The target was a response regulator receiver protein from Aquirufa.

Target sequence: MKIHNVLVVGKNEAIVALLIKLVNKYPELFALGTCELEEVPTICQISPVDVLLFSSGLCLAEEKDISQKVAQFHSNVKTVEHFGGGSGLLRTELNQALGLILACPE

Starting nanobody, numbered sequentially along the chain: EVQVVESGGGLVQPGGSLRLSCAASGFSFSLSFNDIAWYRQAPGNQHERVAIIMSDGTTKYPDSVKGRFTISRDNAKNTGYLQMNSLKSEDTAVYYCARQAHSDRTKTIRVYWGQGTQVTVSS

This is the structural model for those sequences.
Amino acid sequence: MKIHNVLVVGKNEAIVALLIKLVNKYPELFALGTCELEEVPTICQISPVDVLLFSSGLCLAEEKDISQKVAQFHSNVKTVEHFGGGSGLLRTELNQALGLILACPE
Amino acid sequence: EVQVVESGGGLVQPGGSLRLSCAASGFSFSLSFNDIAWYRQAPGNQHERVAIIMSDGTTKYPDSVKGRFTISRDNAKNTGYLQMNSLKSEDTAVYYCARQAHSDRTKTIRVYWGQGTQVTVSS
């Protein structure tokens, strides 16, 4: 089984922690997370990242800046902006970004 | 401040075993997550995740090491372990430990990395 790496990025600790738990319920995925936006390029340089998952609370300028810095190391990293909603919307967003068919984690 | 230190690396022959340790200090947990992951990087190659253990004890391994590597943890000592068996020359790399933790100083979730420990598998 290939495992896809997700980095959760946001300003709200509780939202980032929840998203990490939700993503990690899928056996195909592994998530780490950070609330320190400036460390994101360093994390992507020293670890595999397939998806940047932006939680709510980031503005478009911040997301764009982070995405551009990460692209210097990993041209194929996908970005996903999660606007809230339940785990079903998160699953759909990740399926589209990674070309996967994730099952409901119940 | 948060400090993560790896140890246990060294030179070993193919088929041998090593046990890596990842000791951490100077942090507190937030919202009951405390994942520990091991990564490796060989010269000129991309980083590869080789093991994770989550707060609930769930473990994940890529196919390249599954069945040979075992991650474990001792929460009382804030230490994670990576038992590496049946080592092959392609396992030669610097191994890094990563931990997610809430820093008392910054009051945010972030990823903490050690400086790495060298593992060399050579006859």

All structures and binding outcomes here were computed, and none was measured.

The first mutant, I109Q, lowered predicted affinity. In the binder's CDR3, I109 had rested against target E13, V16 and A17, with a hydrogen bond between its backbone and that of target C35. The glutamine mutant could not be placed reliably, so it was only an inference that this largely nonpolar patch disfavored an amide.

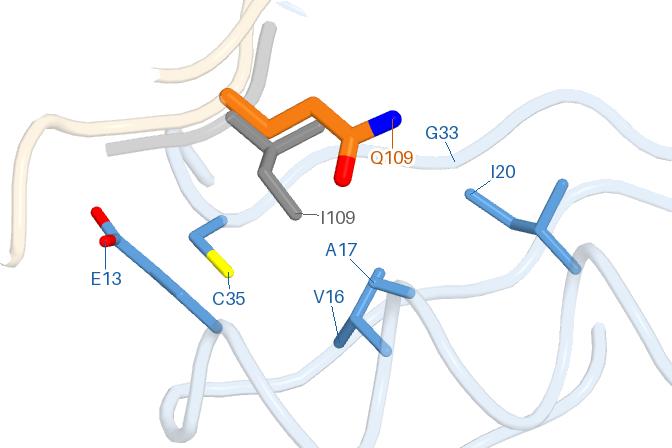
I109Q near target E13, V16, A17 and C35, with the old side chain in gray, the new one in orange and target residues in blue. Only one of the repeated predictions is pictured each time, with dashes for its possible hydrogen bonds; the text counts only contacts that most of the models share.

With T106S, also in CDR3, predicted affinity held about level. The threonine had only grazed target E36 and the serine made no lasting contact, so the lost methyl group probably contributed little. The working design kept T106.

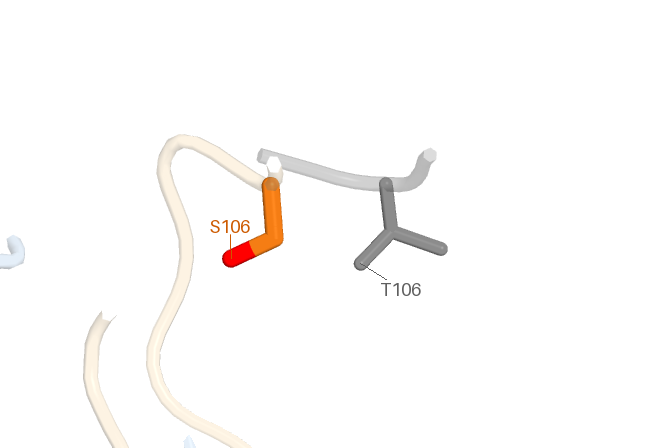
T106S, with the old binder laid onto the new pose and no target residue close enough to draw.

Predicted affinity fell sharply with Q100K. This CDR3 glutamine had lain against target L32 and hydrogen-bonded to the backbone of G33. The mutant yielded no trustworthy pose, but lysine plausibly brought a charge that was costly to bury where a neutral amide had fitted.

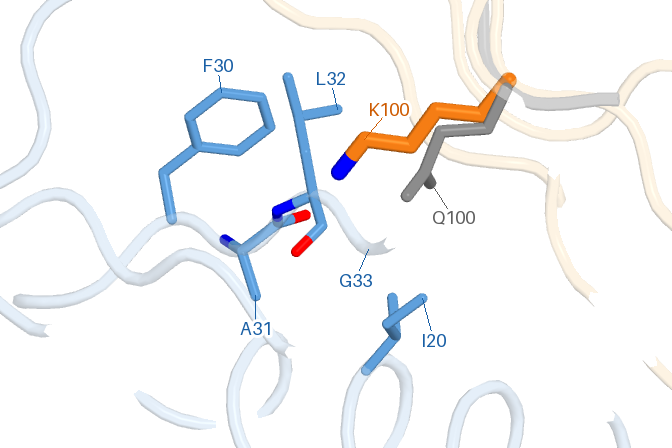
Q100K laid onto the earlier design's pose, near target I20, A31, L32 and G33.

S55D, in CDR2, produced a large rise in predicted affinity and entered the working design. Neither serine nor aspartate touched the target consistently, so direct contacts did not explain the gain. Elsewhere, binder Y39 gained contact with target I46, binder K107 with target E13, and binder I109 with target I20, which suggested an indirect effect on how the nanobody sat.

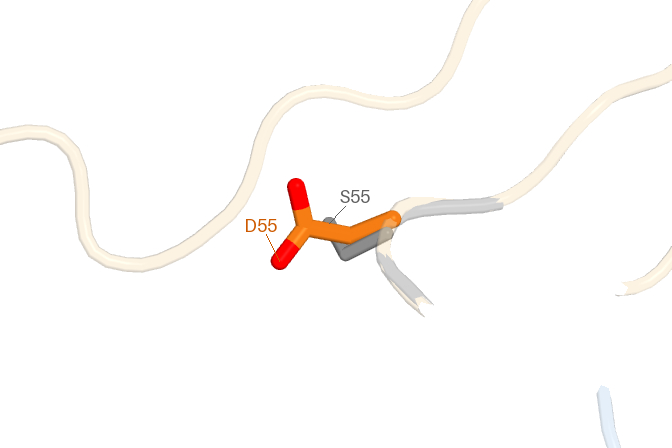
S55D, with no target residue near enough to be shown.

K60M, another CDR2 mutation, sent predicted affinity steeply down. The lysine had hydrogen-bonded to the target backbone at N24, Y26 and L29, whereas methionine merely leaned on target P27. Methionine has a similar reach but cannot donate hydrogen bonds to backbone carbonyls, which was the likely cause. The contacts recently gained with target I46 and I20 also disappeared.

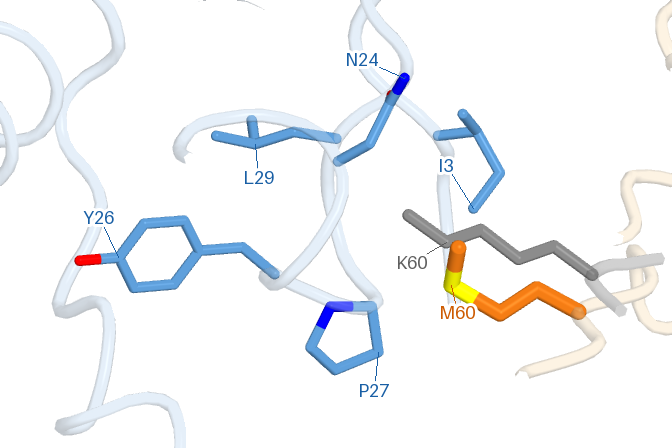
K60M beside target N24, Y26, P27 and L29.

A large fall in predicted affinity followed V111R in CDR3. The valine had sat against target L32 and I43 while its backbone hydrogen-bonded to target E39. No dependable pose emerged for the mutant. A long, charged side chain probably fitted poorly on that hydrophobic surface, even with a glutamate nearby.

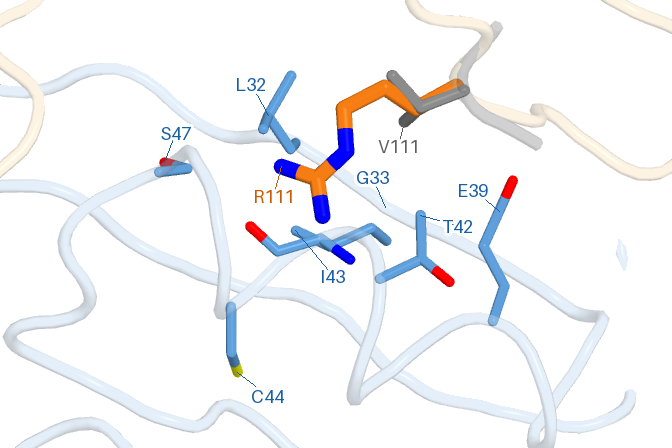
V111R laid onto the earlier design's pose, among target L32, E39, T42 and I43.

Predicted affinity fell with K107P. The CDR3 lysine had lain along target E13, which proline hardly reached. The loss of a long, positive side chain beside an acidic residue may have been responsible, and proline could also have constrained the loop.

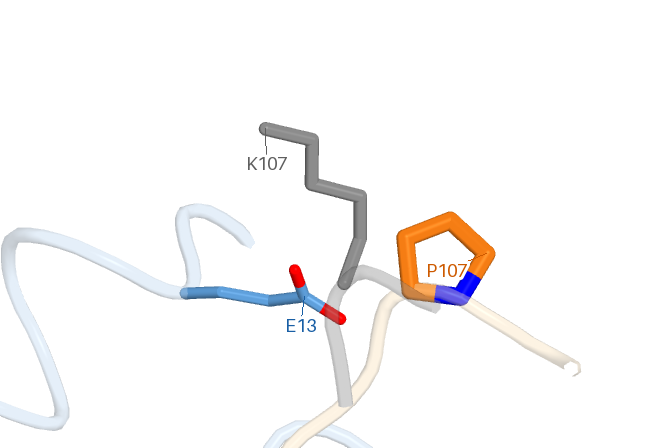
K107P next to target E13.

Reversing the charge with K107E also lowered predicted affinity. Glutamate only brushed target E13, and binder I109 lost its contact with target I20. Both replacements had weakened the contact with E13, which suggested that lysine's reach and charge were useful there. K107 stayed.

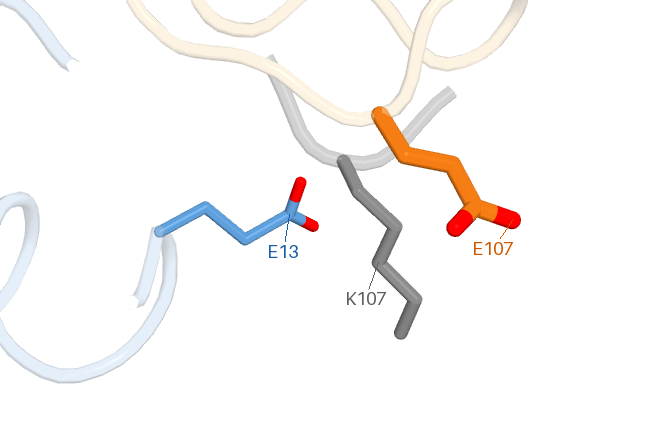
K107E shown with target E13.

For I109F, predicted affinity dropped. In the working design, I109 touched target E13, V16, A17 and I20. Phenylalanine kept the backbone pairing with target C35 and added packing against G33 and C35, but gave up the A17 contact and a backbone hydrogen bond to target T34. Binder Q100 and K107 also lost packing contacts, so the ring seemed too bulky to fit without disturbing its neighbors.

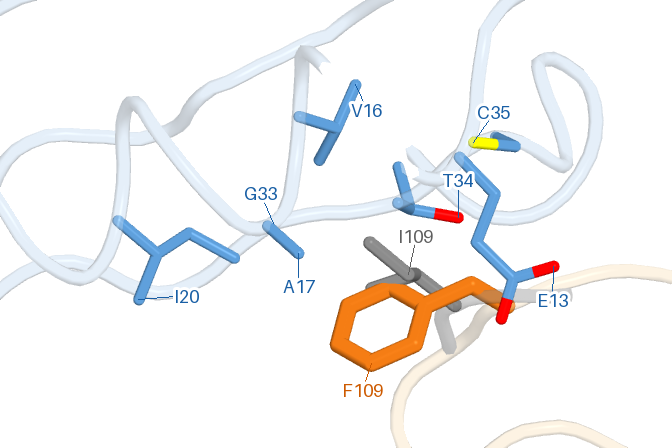
I109F among target E13, V16, A17, I20, G33 and C35.

Q100M cut predicted affinity heavily. By this stage, the glutamine touched target I20 and L32 and hydrogen-bonded to the backbone of A31 and G33. Methionine retained only the L32 contact. Together with Q100K, this implied that the target's strand called for the amide's ability to both donate and accept hydrogen bonds, which similar length alone could not replace.

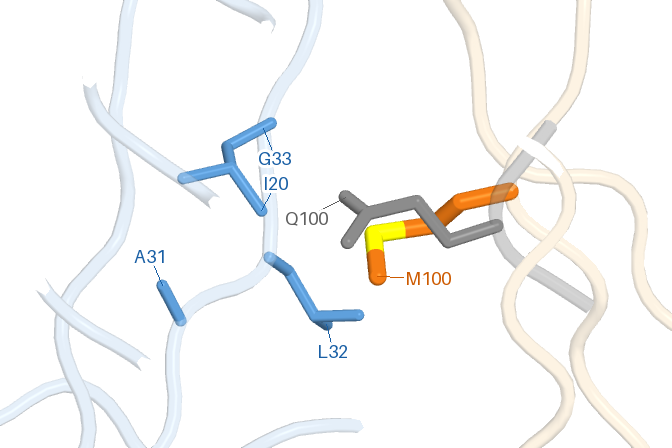
Q100M beside target I20, A31, L32 and G33.

With I109P, predicted affinity fell far below that of the working design. Proline touched target E13 and C35 but lost V16, A17 and I20, along with the backbone hydrogen bonds to T34 and C35. Its ring is short and its backbone nitrogen carries no hydrogen, so it probably compromised packing and backbone pairing together. In CDR2, binder K60 also lost its bonds to target Y26 and L29.

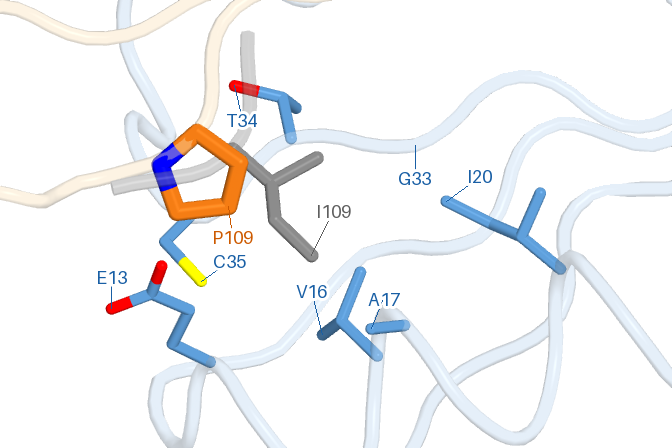
I109P with target E13, V16, A17, I20, T34 and C35.

Predicted affinity rose with S103N, and this CDR3 mutation was carried forward alongside S55D. Neither residue at position 103 made a stable contact with the target. Binder Q100 shifted its packing from target L32 to G33, binder R110 gained packing against target E39, and binder I109 lost target I20. These mixed changes left the rise unexplained.

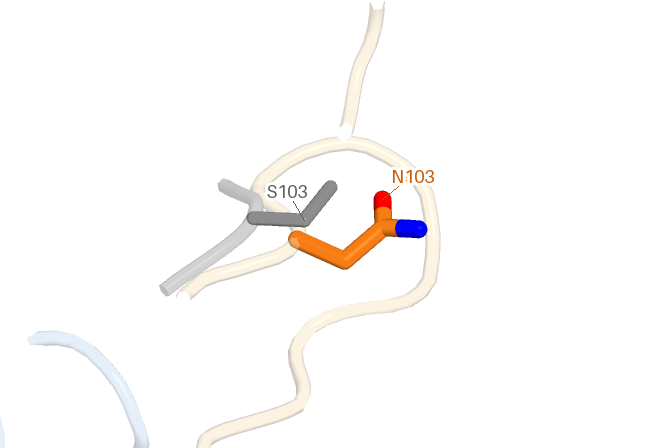
S103N, with no target residue within drawing distance.

D35W, in CDR1, raised predicted affinity and joined the working design. The aspartate had hydrogen-bonded to target N24 and touched F30. Tryptophan spanned target F30 and L32 and hydrogen-bonded to the backbone of A31. An indole offers a broad nonpolar face and a hydrogen-bond donor, a combination that appeared to suit this strand. Binder H102 and I109 also gained contacts with target A17 and I20, respectively, although binder A37, Y39 and R49 each lost some packing.

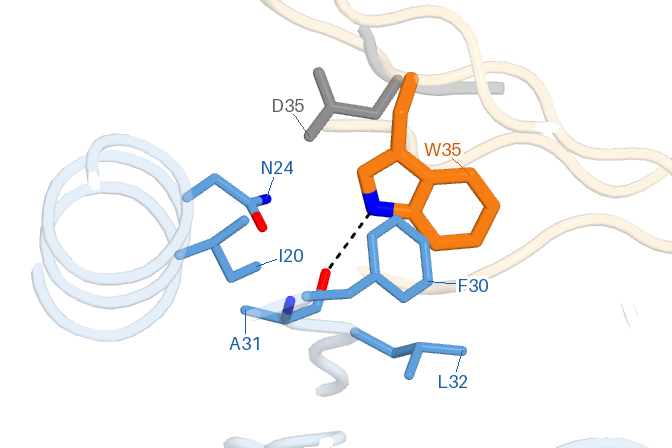
D35W near target N24, F30, A31 and L32.

I109E brought a steep fall in predicted affinity. The isoleucine had been nestled among target E13, V16, A17, I20, T34 and C35, whereas glutamate put a negative charge close to that of E13. The pose shifted, and binder W35 lost its contacts with target F30 and A31. Charge repulsion and lost hydrophobic packing were the likely causes, and isoleucine remained ahead of glutamine, phenylalanine, proline and glutamate.

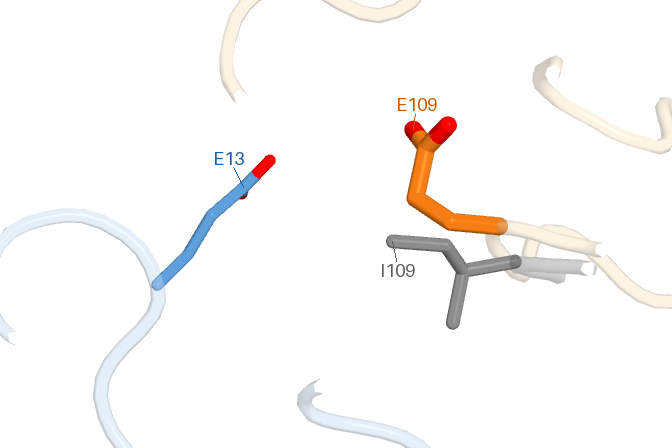
I109E beside target E13, with the old binder laid onto the new pose.

F33S left predicted affinity essentially unchanged and was not adopted. This CDR1 phenylalanine had touched target A17 and I20 in the starting nanobody, but had no persistent contact in the working design. Serine only skimmed the same residues, so removing the ring apparently cost little by then.

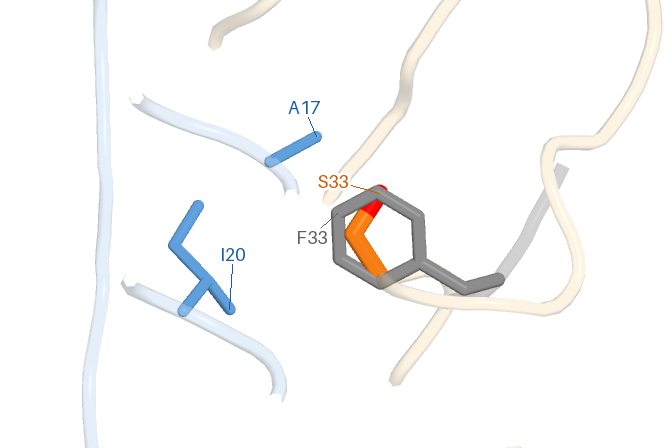
F33S near target A17 and I20.

Predicted affinity was also about the same with F33Y. Neither ring engaged the target consistently, and the loss of a hydrogen bond from binder H47 to the backbone of target Q45 carried no evident penalty. Position 33 seemed to tolerate both small and aromatic side chains in this background, and phenylalanine was retained.

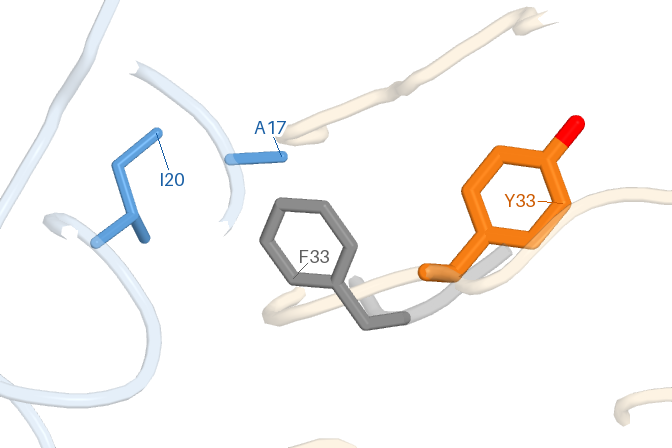
F33Y shown with target A17 and I20.

W35N made predicted affinity fall. Asparagine only grazed target N24, giving up the tryptophan's packing against F30 and L32 and its hydrogen bond to A31. Binder A37 regained contact with target F30, evidently without making up the difference. Aspartate and asparagine both trailed tryptophan, which suggested that the indole's own contacts mattered beyond the removal of a negative charge.

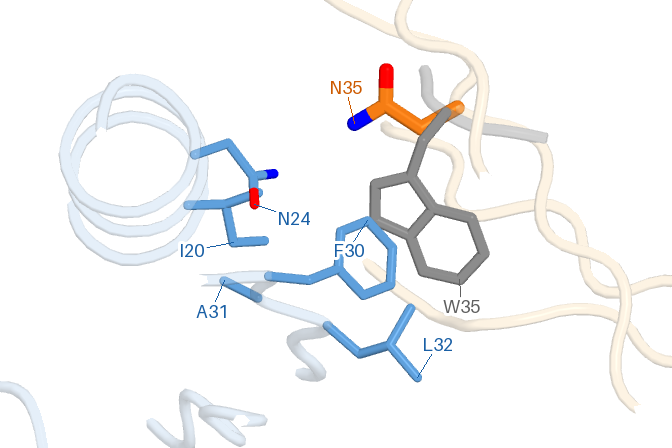
W35N beside target N24, F30, A31 and L32.

The best design overall was D35W+S55D+S103N, with a confidently modelled interface and a predicted affinity far above that of the starting nanobody.

Final sequence: EVQVVESGGGLVQPGGSLRLSCAASGFSFSLSFNWIAWYRQAPGNQHERVAIIMDDGTTKYPDSVKGRFTISRDNAKNTGYLQMNSLKSEDTAVYYCARQAHNDRTKTIRVYWGQGTQVTVSS

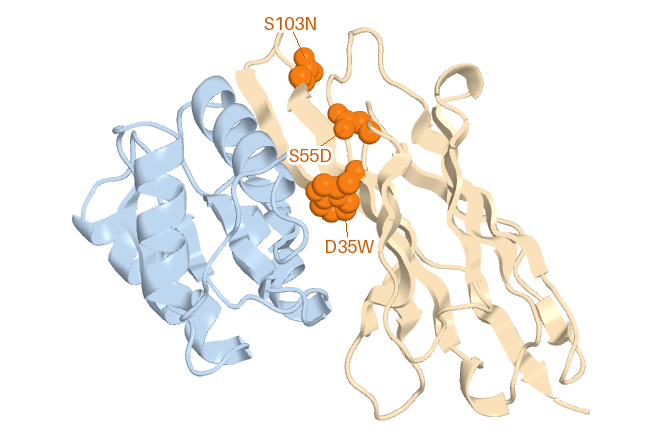
The whole final complex, with the target in pale blue, the binder in pale orange and the side chains of D35W+S55D+S103N as orange spheres.

Taken together, the predictions favored a binder that covered this target's hydrophobic patches while hydrogen-bonding to its exposed backbone. In CDR3, that meant isoleucine at 109 against target V16, A17 and I20, with its backbone paired to C35. It also meant a neutral amide at 100 beside target G33, a compact valine at 111 and lysine at 107 beside target E13. Binder position 35 did best with tryptophan across target F30 and L32, and position 60 with a lysine able to bond to the target backbone around P27 and L29. Aspartate at 55 and asparagine at 103 were favored without steady contacts of their own.

The binder's framework residues Y39, H47 and W113 gathered around target I46, and binder R110 formed a salt bridge with target E39, although no mutant tested these contacts. Binder positions 33 and 106 tolerated the changes tried. The predictions disfavored polar, acidic, aromatic or proline replacements at 109, lysine or methionine at 100, methionine at 60, arginine at 111, proline or glutamate at 107, and a short polar side chain at 35.